The target is a fatty acid-binding protein from Echinostomatoidea.

Target sequence: MTALIGEWEAVGHENLTAILAEIGTPEQVQRDVQGMRIRVTLDIQANEIFVRQSFDDKSFENTFVLGKEMQELTPDGRIVLATVTLESDIKLSHKQKHGFTETTIIRELVDDQMVTTFRIHDSTAKIYYKRIGDPQDTEKHFLHNVTDEDEEFEILSAEPE

Starting binder: MLISRFRDGDGETLRVFEDDDRLYATLRTPDGETFPFAYSDGQFVALDGDFEVSPSDLFRALFDGDDEEFDELIEELREARR

In silico complex, binder last:
């Protein structure tokens, strides 16, 4: 069980705009994020990790199999190949590949805060989070718990095999 | 397999699925209307009409768009239906 499981609220950040610009985030989004309340929910069951990233009332939810390279739609609108690894009880590594570019995201417990460090090329940003509670509303989002009503691809696959 | 969800204050508006290394998505309006997509060549390509949108443009409309911008996207999707 990792010490990073929890619900976290950002209390400060450094260089966030530079990273958003580096990954190509639209300028309007870069400006709007500055005024938003940012939260992260982390929860782990078996070999899966659920990540919810909230910006005010809007959230992006992804579930990963730890150690497996998987496709991810990022909160900034990229389709990337992601590998999430639990390096220790207090450190999580999240690598994202997009074309020839690699973004690394490290989430670490430092004292009583989670520090998330983003790195792309020579740019580095950090977000500092305080714990605000236990993770909520996560159980149904683990891949081993997803039901057939959450799968809508059948209406998409009018084209057979 | 449902791998990503985007939610706003009233519920989920986008779901992203992976099947056999292919990505699909459904966009859902507050009234329950759904618009299915397949991901191809950097675009979400509508499966029930002639429309394409990049993930970045879709994200911007959902995350940062006002009600008019979202409504315009939905109208384009409706008009593109076959």
């Amino acid at each position: 069980m990792t010490a990073l499981i929890g619900e976290w609220e950002a209390v400060g950040h450094e260089n966030l705009t530079a990273i958003l610009a580096e990954i190509g985030t639209p300028e309007q989004v870069q400006r709007d994020v500055q005024g938003m309340r940012i939260r992260v929910t982390l929860d782990i069951q078996a070999n899966e990790i659920f990540v919810r990233q909230s910006f005010d009332d809007k959230s992006f939810e992804n579930t990963f199999v730890l150690g497996k390279e998987m496709q991810e739609l990022t909160p900034d609108g990229r389709i990337v190949l992601a590998t999430v690894t639990l390096e220790s009880d207090i450190k999580l590594s999240h690598k994202q590949k997009h074309g020839f570019t690699e973004t690394t995201i490290i989430r670490e417990l430092v004292d009583d805060q989670m520090v998330t460090t983003f790195r792309i090329h020579d740019s580095t940003a950090k977000i500092y989070y305080k714990r605000i509670g236990d993770p909520q509303d996560t159980e149904k989002h683990f891949l081993h718990n997803v039901t057939d009503e959450d799968e809508e691809f059948e209406i998409l696959s009018a084209e057979p095999e | 397999m449902l791998i990503s969800r985007f939610r706003d204050g009233d519920g989920e508006t986008l779901r992203v699925f992976e099947d056999d290394d292919r990505l699909y998505a459904t966009l859902r309006t507050p009234d329950g209307e759904t618009f299915p997509f397949a991901y191809s060549d950097g675009q979400f390509v509508a499966l029930d009409g002639d429309f394409e949108v990049s993930p970045s443009d879709l994200f911007r409309a959902l995350f940062d768009g006002d009600d008019e911008e979202f409504d315009e996207l939905i109208e384009e999707l409706r008009e593109a239906r076959r």

Every structure and binding effect described here is inferred by computation, and none has been measured.

The first candidate, L2H/F44L, performs about as well in silico as the starting design, which remains the incumbent. Binder position 2 only grazes target L143, whether it holds leucine or histidine, and shortening F44 removes a faint contact with target I79. Elsewhere, binder D8 gains a salt bridge to target K58, while binder I3 loses its backbone hydrogen bond to target T63. Both substituted side chains are peripheral here, which may explain the tolerance.

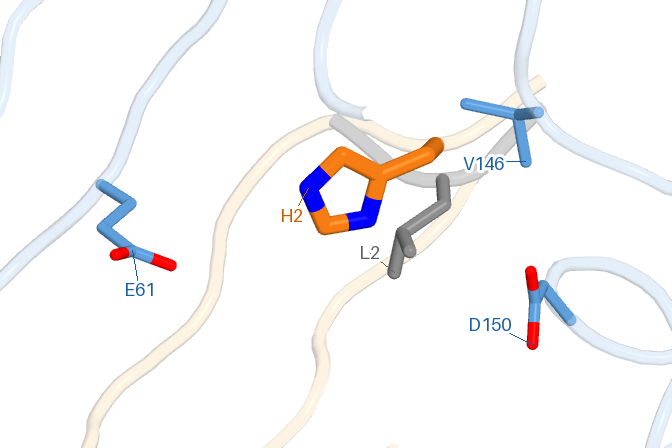
L2H is shown near target E61, V146 and D150, with the old side chain gray, the new one orange and target residues blue. Dashes in these pictures mark polar contacts in a single prediction; the text follows the consensus of the predictions, so the two can differ.

I3F/F59Y underperforms the incumbent in silico by a wide margin and is dropped. Position 3, on the binder's first strand, keeps its backbone bond to target T63. In the binder's first helix, F59 lies against target V29, F60 and the P75–G77 loop, whereas tyrosine hydrogen-bonds to the P75 backbone and gives up V29. The pose shifts, and binder F63 also loses V29. The added hydroxyl may be hard to accommodate, though I3F could share the blame.

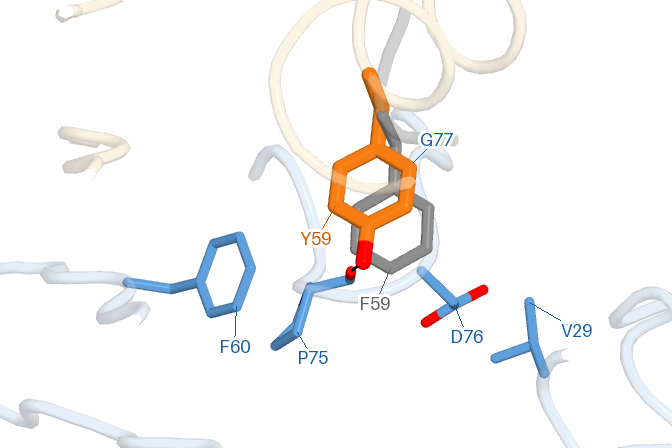
F59Y is shown with target V29, F60, P75, D76 and G77.

With F17N/T34I, the computed result is essentially unchanged, and the incumbent stays. On the binder's second strand, F17 rests against E151 and E152 near the target's C-terminus, and asparagine meets target F153 instead. Binder position 34 has no lasting contact in either form. The aromatic ring at 17 appears dispensable.

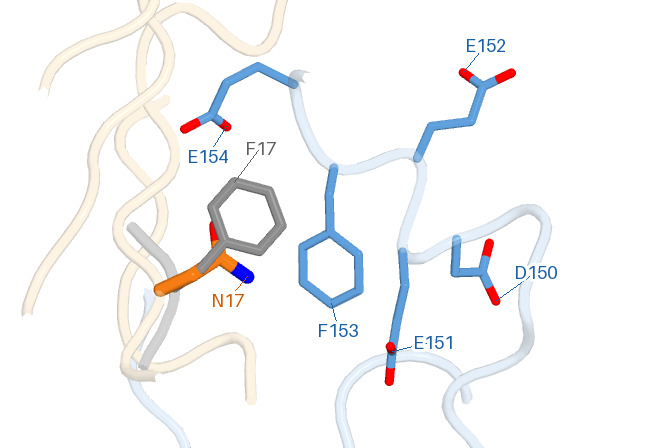
F17N is shown with target residues D150 through E154.

L2E/Y24H also ties in silico and is not kept. Glutamate at binder position 2 brushes target L143 just as leucine does. On the third strand, histidine gives up the contact between binder Y24 and target L156, suggesting that this part of the target's tail contributes little.

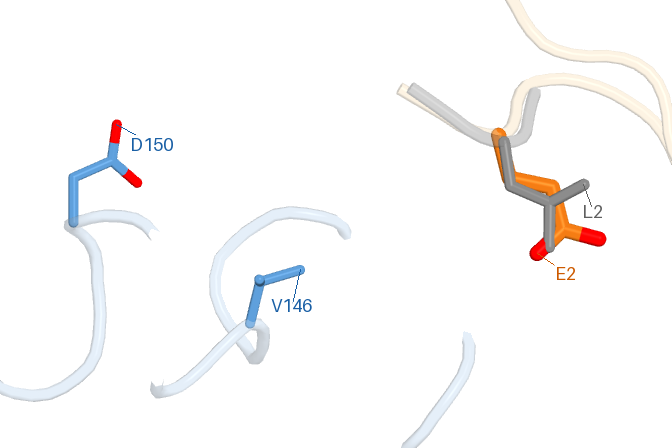
L2E is shown near target V146 and D150.

The candidate L23R/F37Q underperforms heavily in silico and is rejected. No reliable binding arrangement emerges, so there are no new contacts to read. In the incumbent, L23 on the third strand sits against target Q71 and I79, and a long, charged arginine plausibly suits that snug spot poorly. Binder F37 makes no consistent contact with the target, but it could support the binder's own fold, so either substitution may be responsible.

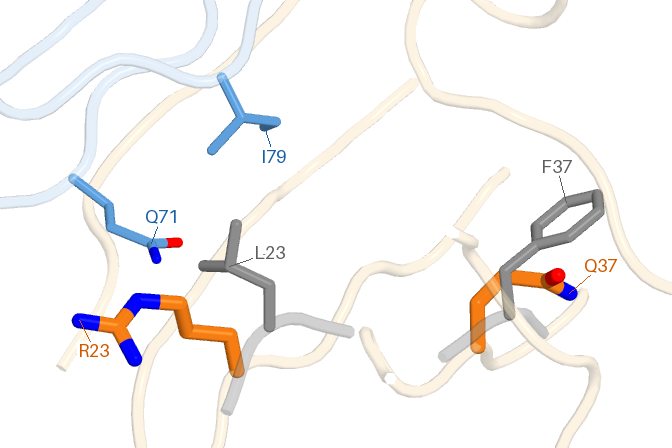
The L23R/F37Q substitutions are shown with target Q71 and I79.

R15T/F17H comes out level in silico, leaving the incumbent in place. Binder position 15 trades a glancing contact with target D150 for one with E154, and position 17 moves from target E151 and E152 to I155. Once again, the binder's second strand changes partners along the acidic tail with no evident cost.

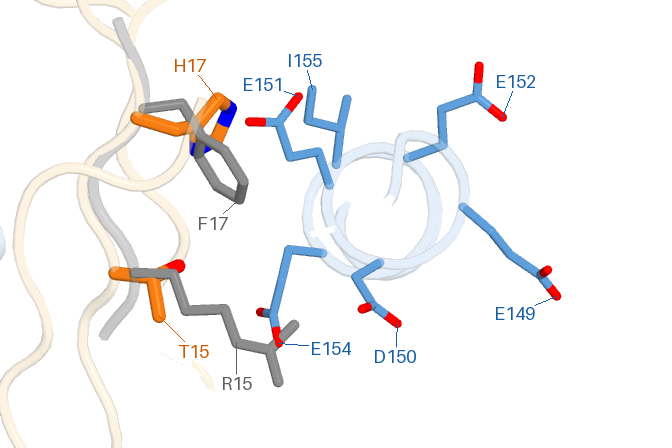
F17H and R15T are shown with target E149–E152, E154 and I155.

F59I outperforms the starting design in silico and becomes the incumbent. Isoleucine keeps target F60 and G77, releases V29, P75 and D76, and reaches L73. Binder D8 also forms a salt bridge with target K58, although it approaches the similarly charged D57. This substitution stands alone, so it earns the credit. A compact, branched hydrophobe probably fits beside F60 and L73 better than a ring does. Since isoleucine also loses V29, that loss alone is unlikely to explain the earlier tyrosine result.

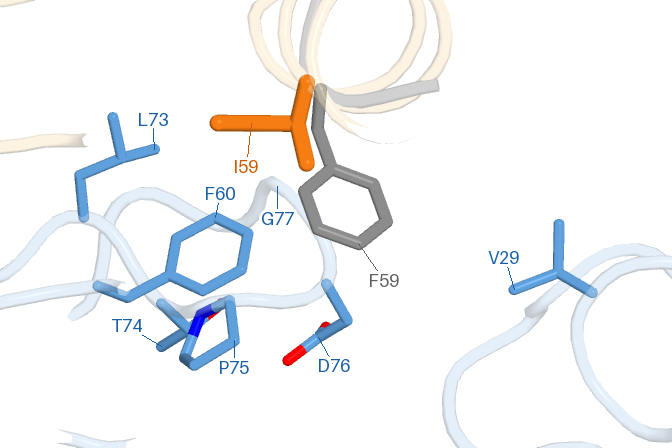
F59I is shown with target V29, F60 and L73 through G77.

M1R makes no appreciable difference in silico and is set aside. At the binder's N-terminus, arginine preserves methionine's contact with target L143, presumably through its aliphatic stem, while bringing a positive charge near target K68.

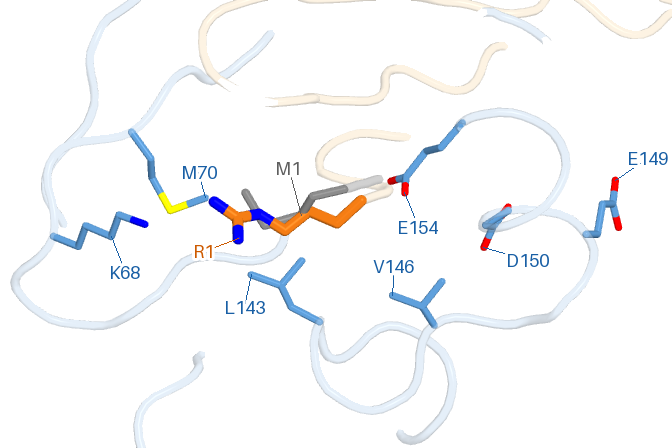
M1R is shown with target K68, M70, L143, V146, E149, D150 and E154.

D8Y/P55I underperforms in silico, so the incumbent holds. At the end of the binder's first strand, tyrosine lies against target K58 and F60 but cannot keep aspartate's salt bridge to K58. In the helix, isoleucine at 55 adds target G77 to proline's contact with I79. Binder I3 meanwhile loses its backbone bond to target T63. The added nonpolar contact may not repay the lost polar interactions, though the two substitutions cannot be separated.

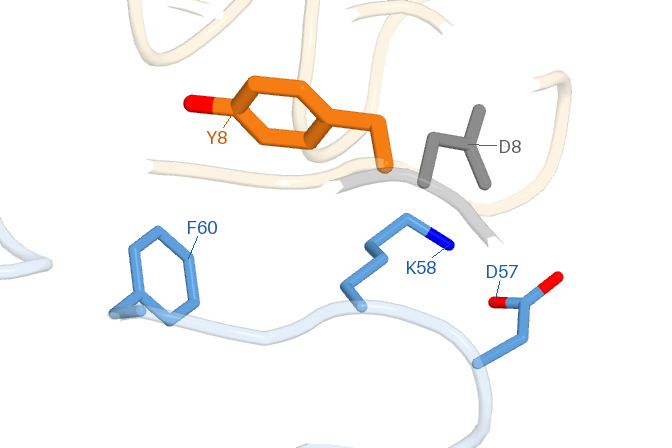
D8Y is shown with target D57, K58 and F60.

F6Y/D8N likewise underperforms the incumbent in silico and is discarded. Tyrosine at binder position 6 keeps target F60 but loses K58. Asparagine at 8 still touches target K58, without the salt bridge. Because asparagine is close to aspartate in size, this hints that the charge matters despite the nearby target D57. The new hydroxyl at 6 could also be costly.

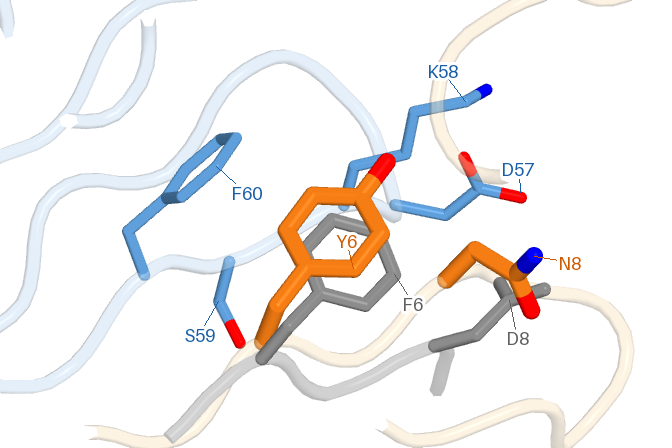
F6Y and D8N are shown with target D57, K58, S59 and F60.

Next, S4Q/G65A outperforms the incumbent in silico and replaces it, with F59I carried along. Binder S4 hydrogen-bonds to target N62, whereas the longer glutamine lies along N62, E72 and L73 and bonds to the L73 backbone. It thus spans neighboring target strands. In the loop after the binder's first helix, alanine at 65 loses glycine's slight contact with target K58. Glutamine's reach is the more visible explanation, but alanine might help by stiffening the loop.

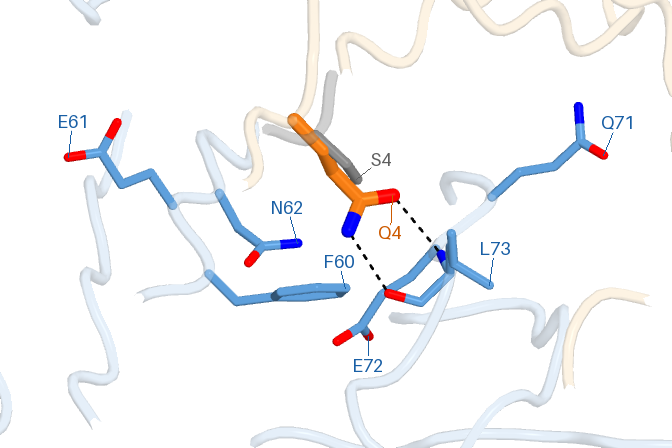
S4Q is shown with target F60, E61, N62, Q71, E72 and L73.

For R28L, the in silico outcome is a draw, and the incumbent is retained. Arginine on the binder's third strand forms a salt bridge with target E152, while leucine finds no regular partner. This ion pair with the tail seems to be worth little.

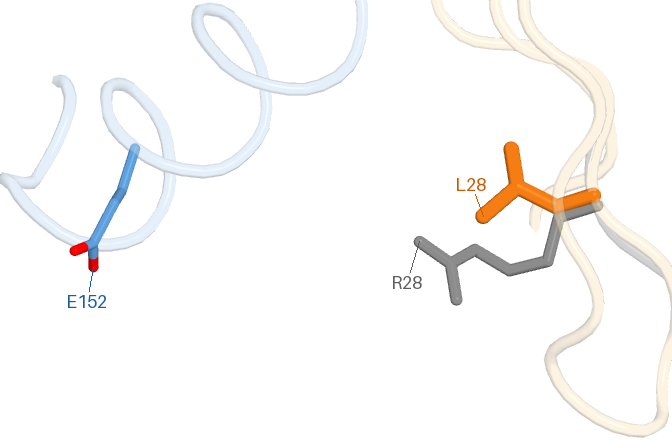
R28L is shown with target E152.

L2F/D8L underperforms sharply in silico and is not adopted. Binder position 2 moves from the edge of target L143 onto M70, and binder M1 loses L143. Leucine at 8 stays against target K58 but forfeits the salt bridge. Every candidate that replaces D8 has lost ground, which supports a role for its charge, although each carries a second substitution. Here the bulky phenylalanine may also disturb the start of the strand.

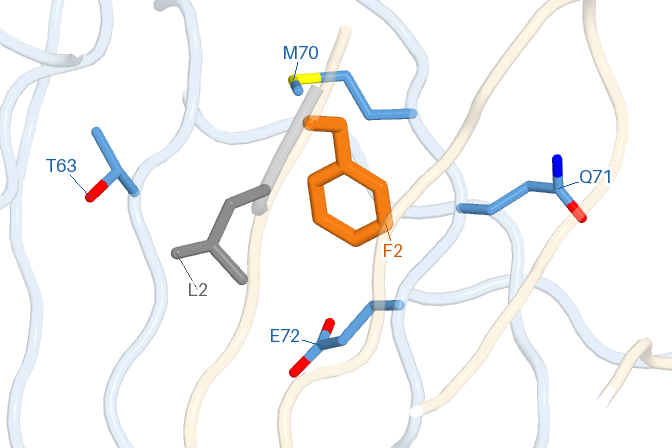
L2F is shown with target T63, M70, Q71 and E72, with the old binder laid onto the new pose.

I3Y/D64W outperforms in silico and takes over as the incumbent. Tyrosine at binder position 3 preserves the backbone bond to target T63, settles against M70 and Q71, and hydrogen-bonds to the Q71 backbone. At the end of the binder's first helix, D64 hardly reaches target K58. Tryptophan instead nestles among target V29, V33, M36, F55, K58 and F60 and bonds to the P75 backbone. This largely hydrophobic pocket, occupied by binder F63 in the starting design, should suit an indole, which offers both a broad nonpolar face and an NH donor. Either substitution, or both, may drive the gain.

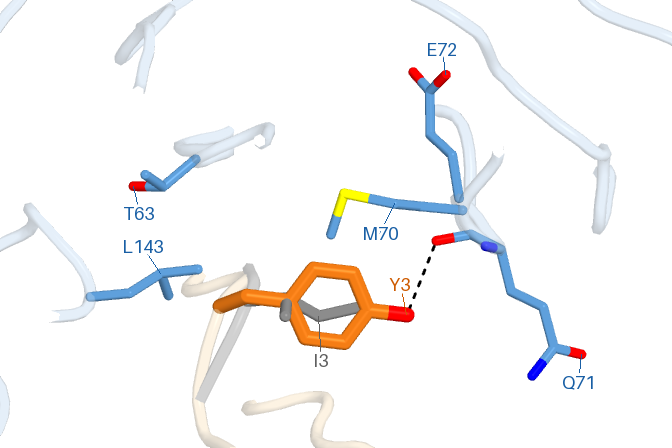
I3Y is shown with target T63, M70, Q71, E72 and L143.

M1R/D19H underperforms in silico, and the incumbent stands. Binder M1 touches target L143 and V146. Arginine loses V146 but adds a hydrogen bond to the L143 backbone and a salt bridge to target D148. Binder position 19 stays clear of the target in both forms. The contacts do not explain the setback. M1R alone was neutral in an earlier background, so D19H or the changed context may be responsible.

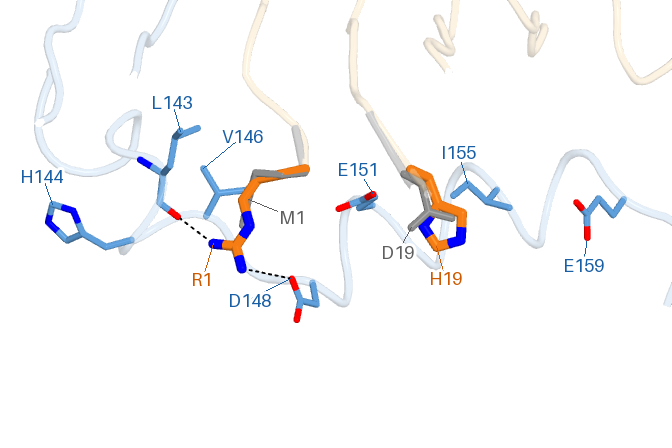
M1R and D19H are shown with target L143, H144, V146, D148, E151, I155 and E159.

The best design overall carries I3Y/S4Q/F59I/D64W/G65A. It far outperforms the starting design in silico, and its interface is predicted with confidence.

Final binder: MLYQRFRDGDGETLRVFEDDDRLYATLRTPDGETFPFAYSDGQFVALDGDFEVSPSDLIRALFWADDEEFDELIEELREARR

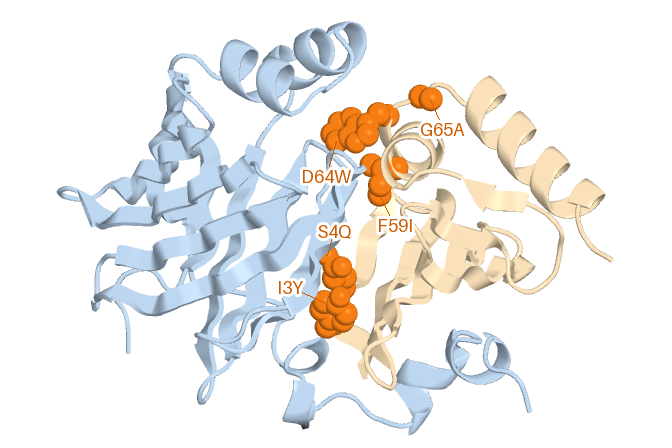
The final complex is shown with the target pale blue, the binder pale orange and side chains that differ from the start as orange spheres.

The predictions favor a binder that pairs a strand with the target's exposed sheet edge and sets a hydrophobic helix beside it. Binder residues 3, 5, 7 and 9 make backbone bonds to target T63, E61, S59 and D57. Along that strand, the favored side chains are tyrosine at 3 against target M70 and Q71, glutamine at 4 reaching target N62 and L73, phenylalanine at 6 against target F60, and aspartate at 8 paired with target K58.

On the helix, the models prefer a compact hydrophobe at 59 beside target L73 and a tryptophan at 64 in the pocket lined by target V29, V33, M36, F55 and F60. Binder L23, Y39, F44 and P55 cover target I79. Only the preference at 59 is isolated by a single substitution, so the others are less certain.

The predictions argue against removing the charge at binder position 8 and, more tentatively, against arginine at 23, phenylalanine at 2 and tyrosine at 6 or 59. Side chains facing the target's acidic tail, at binder positions 15, 17, 24 and 28, can change with little effect on predicted binding.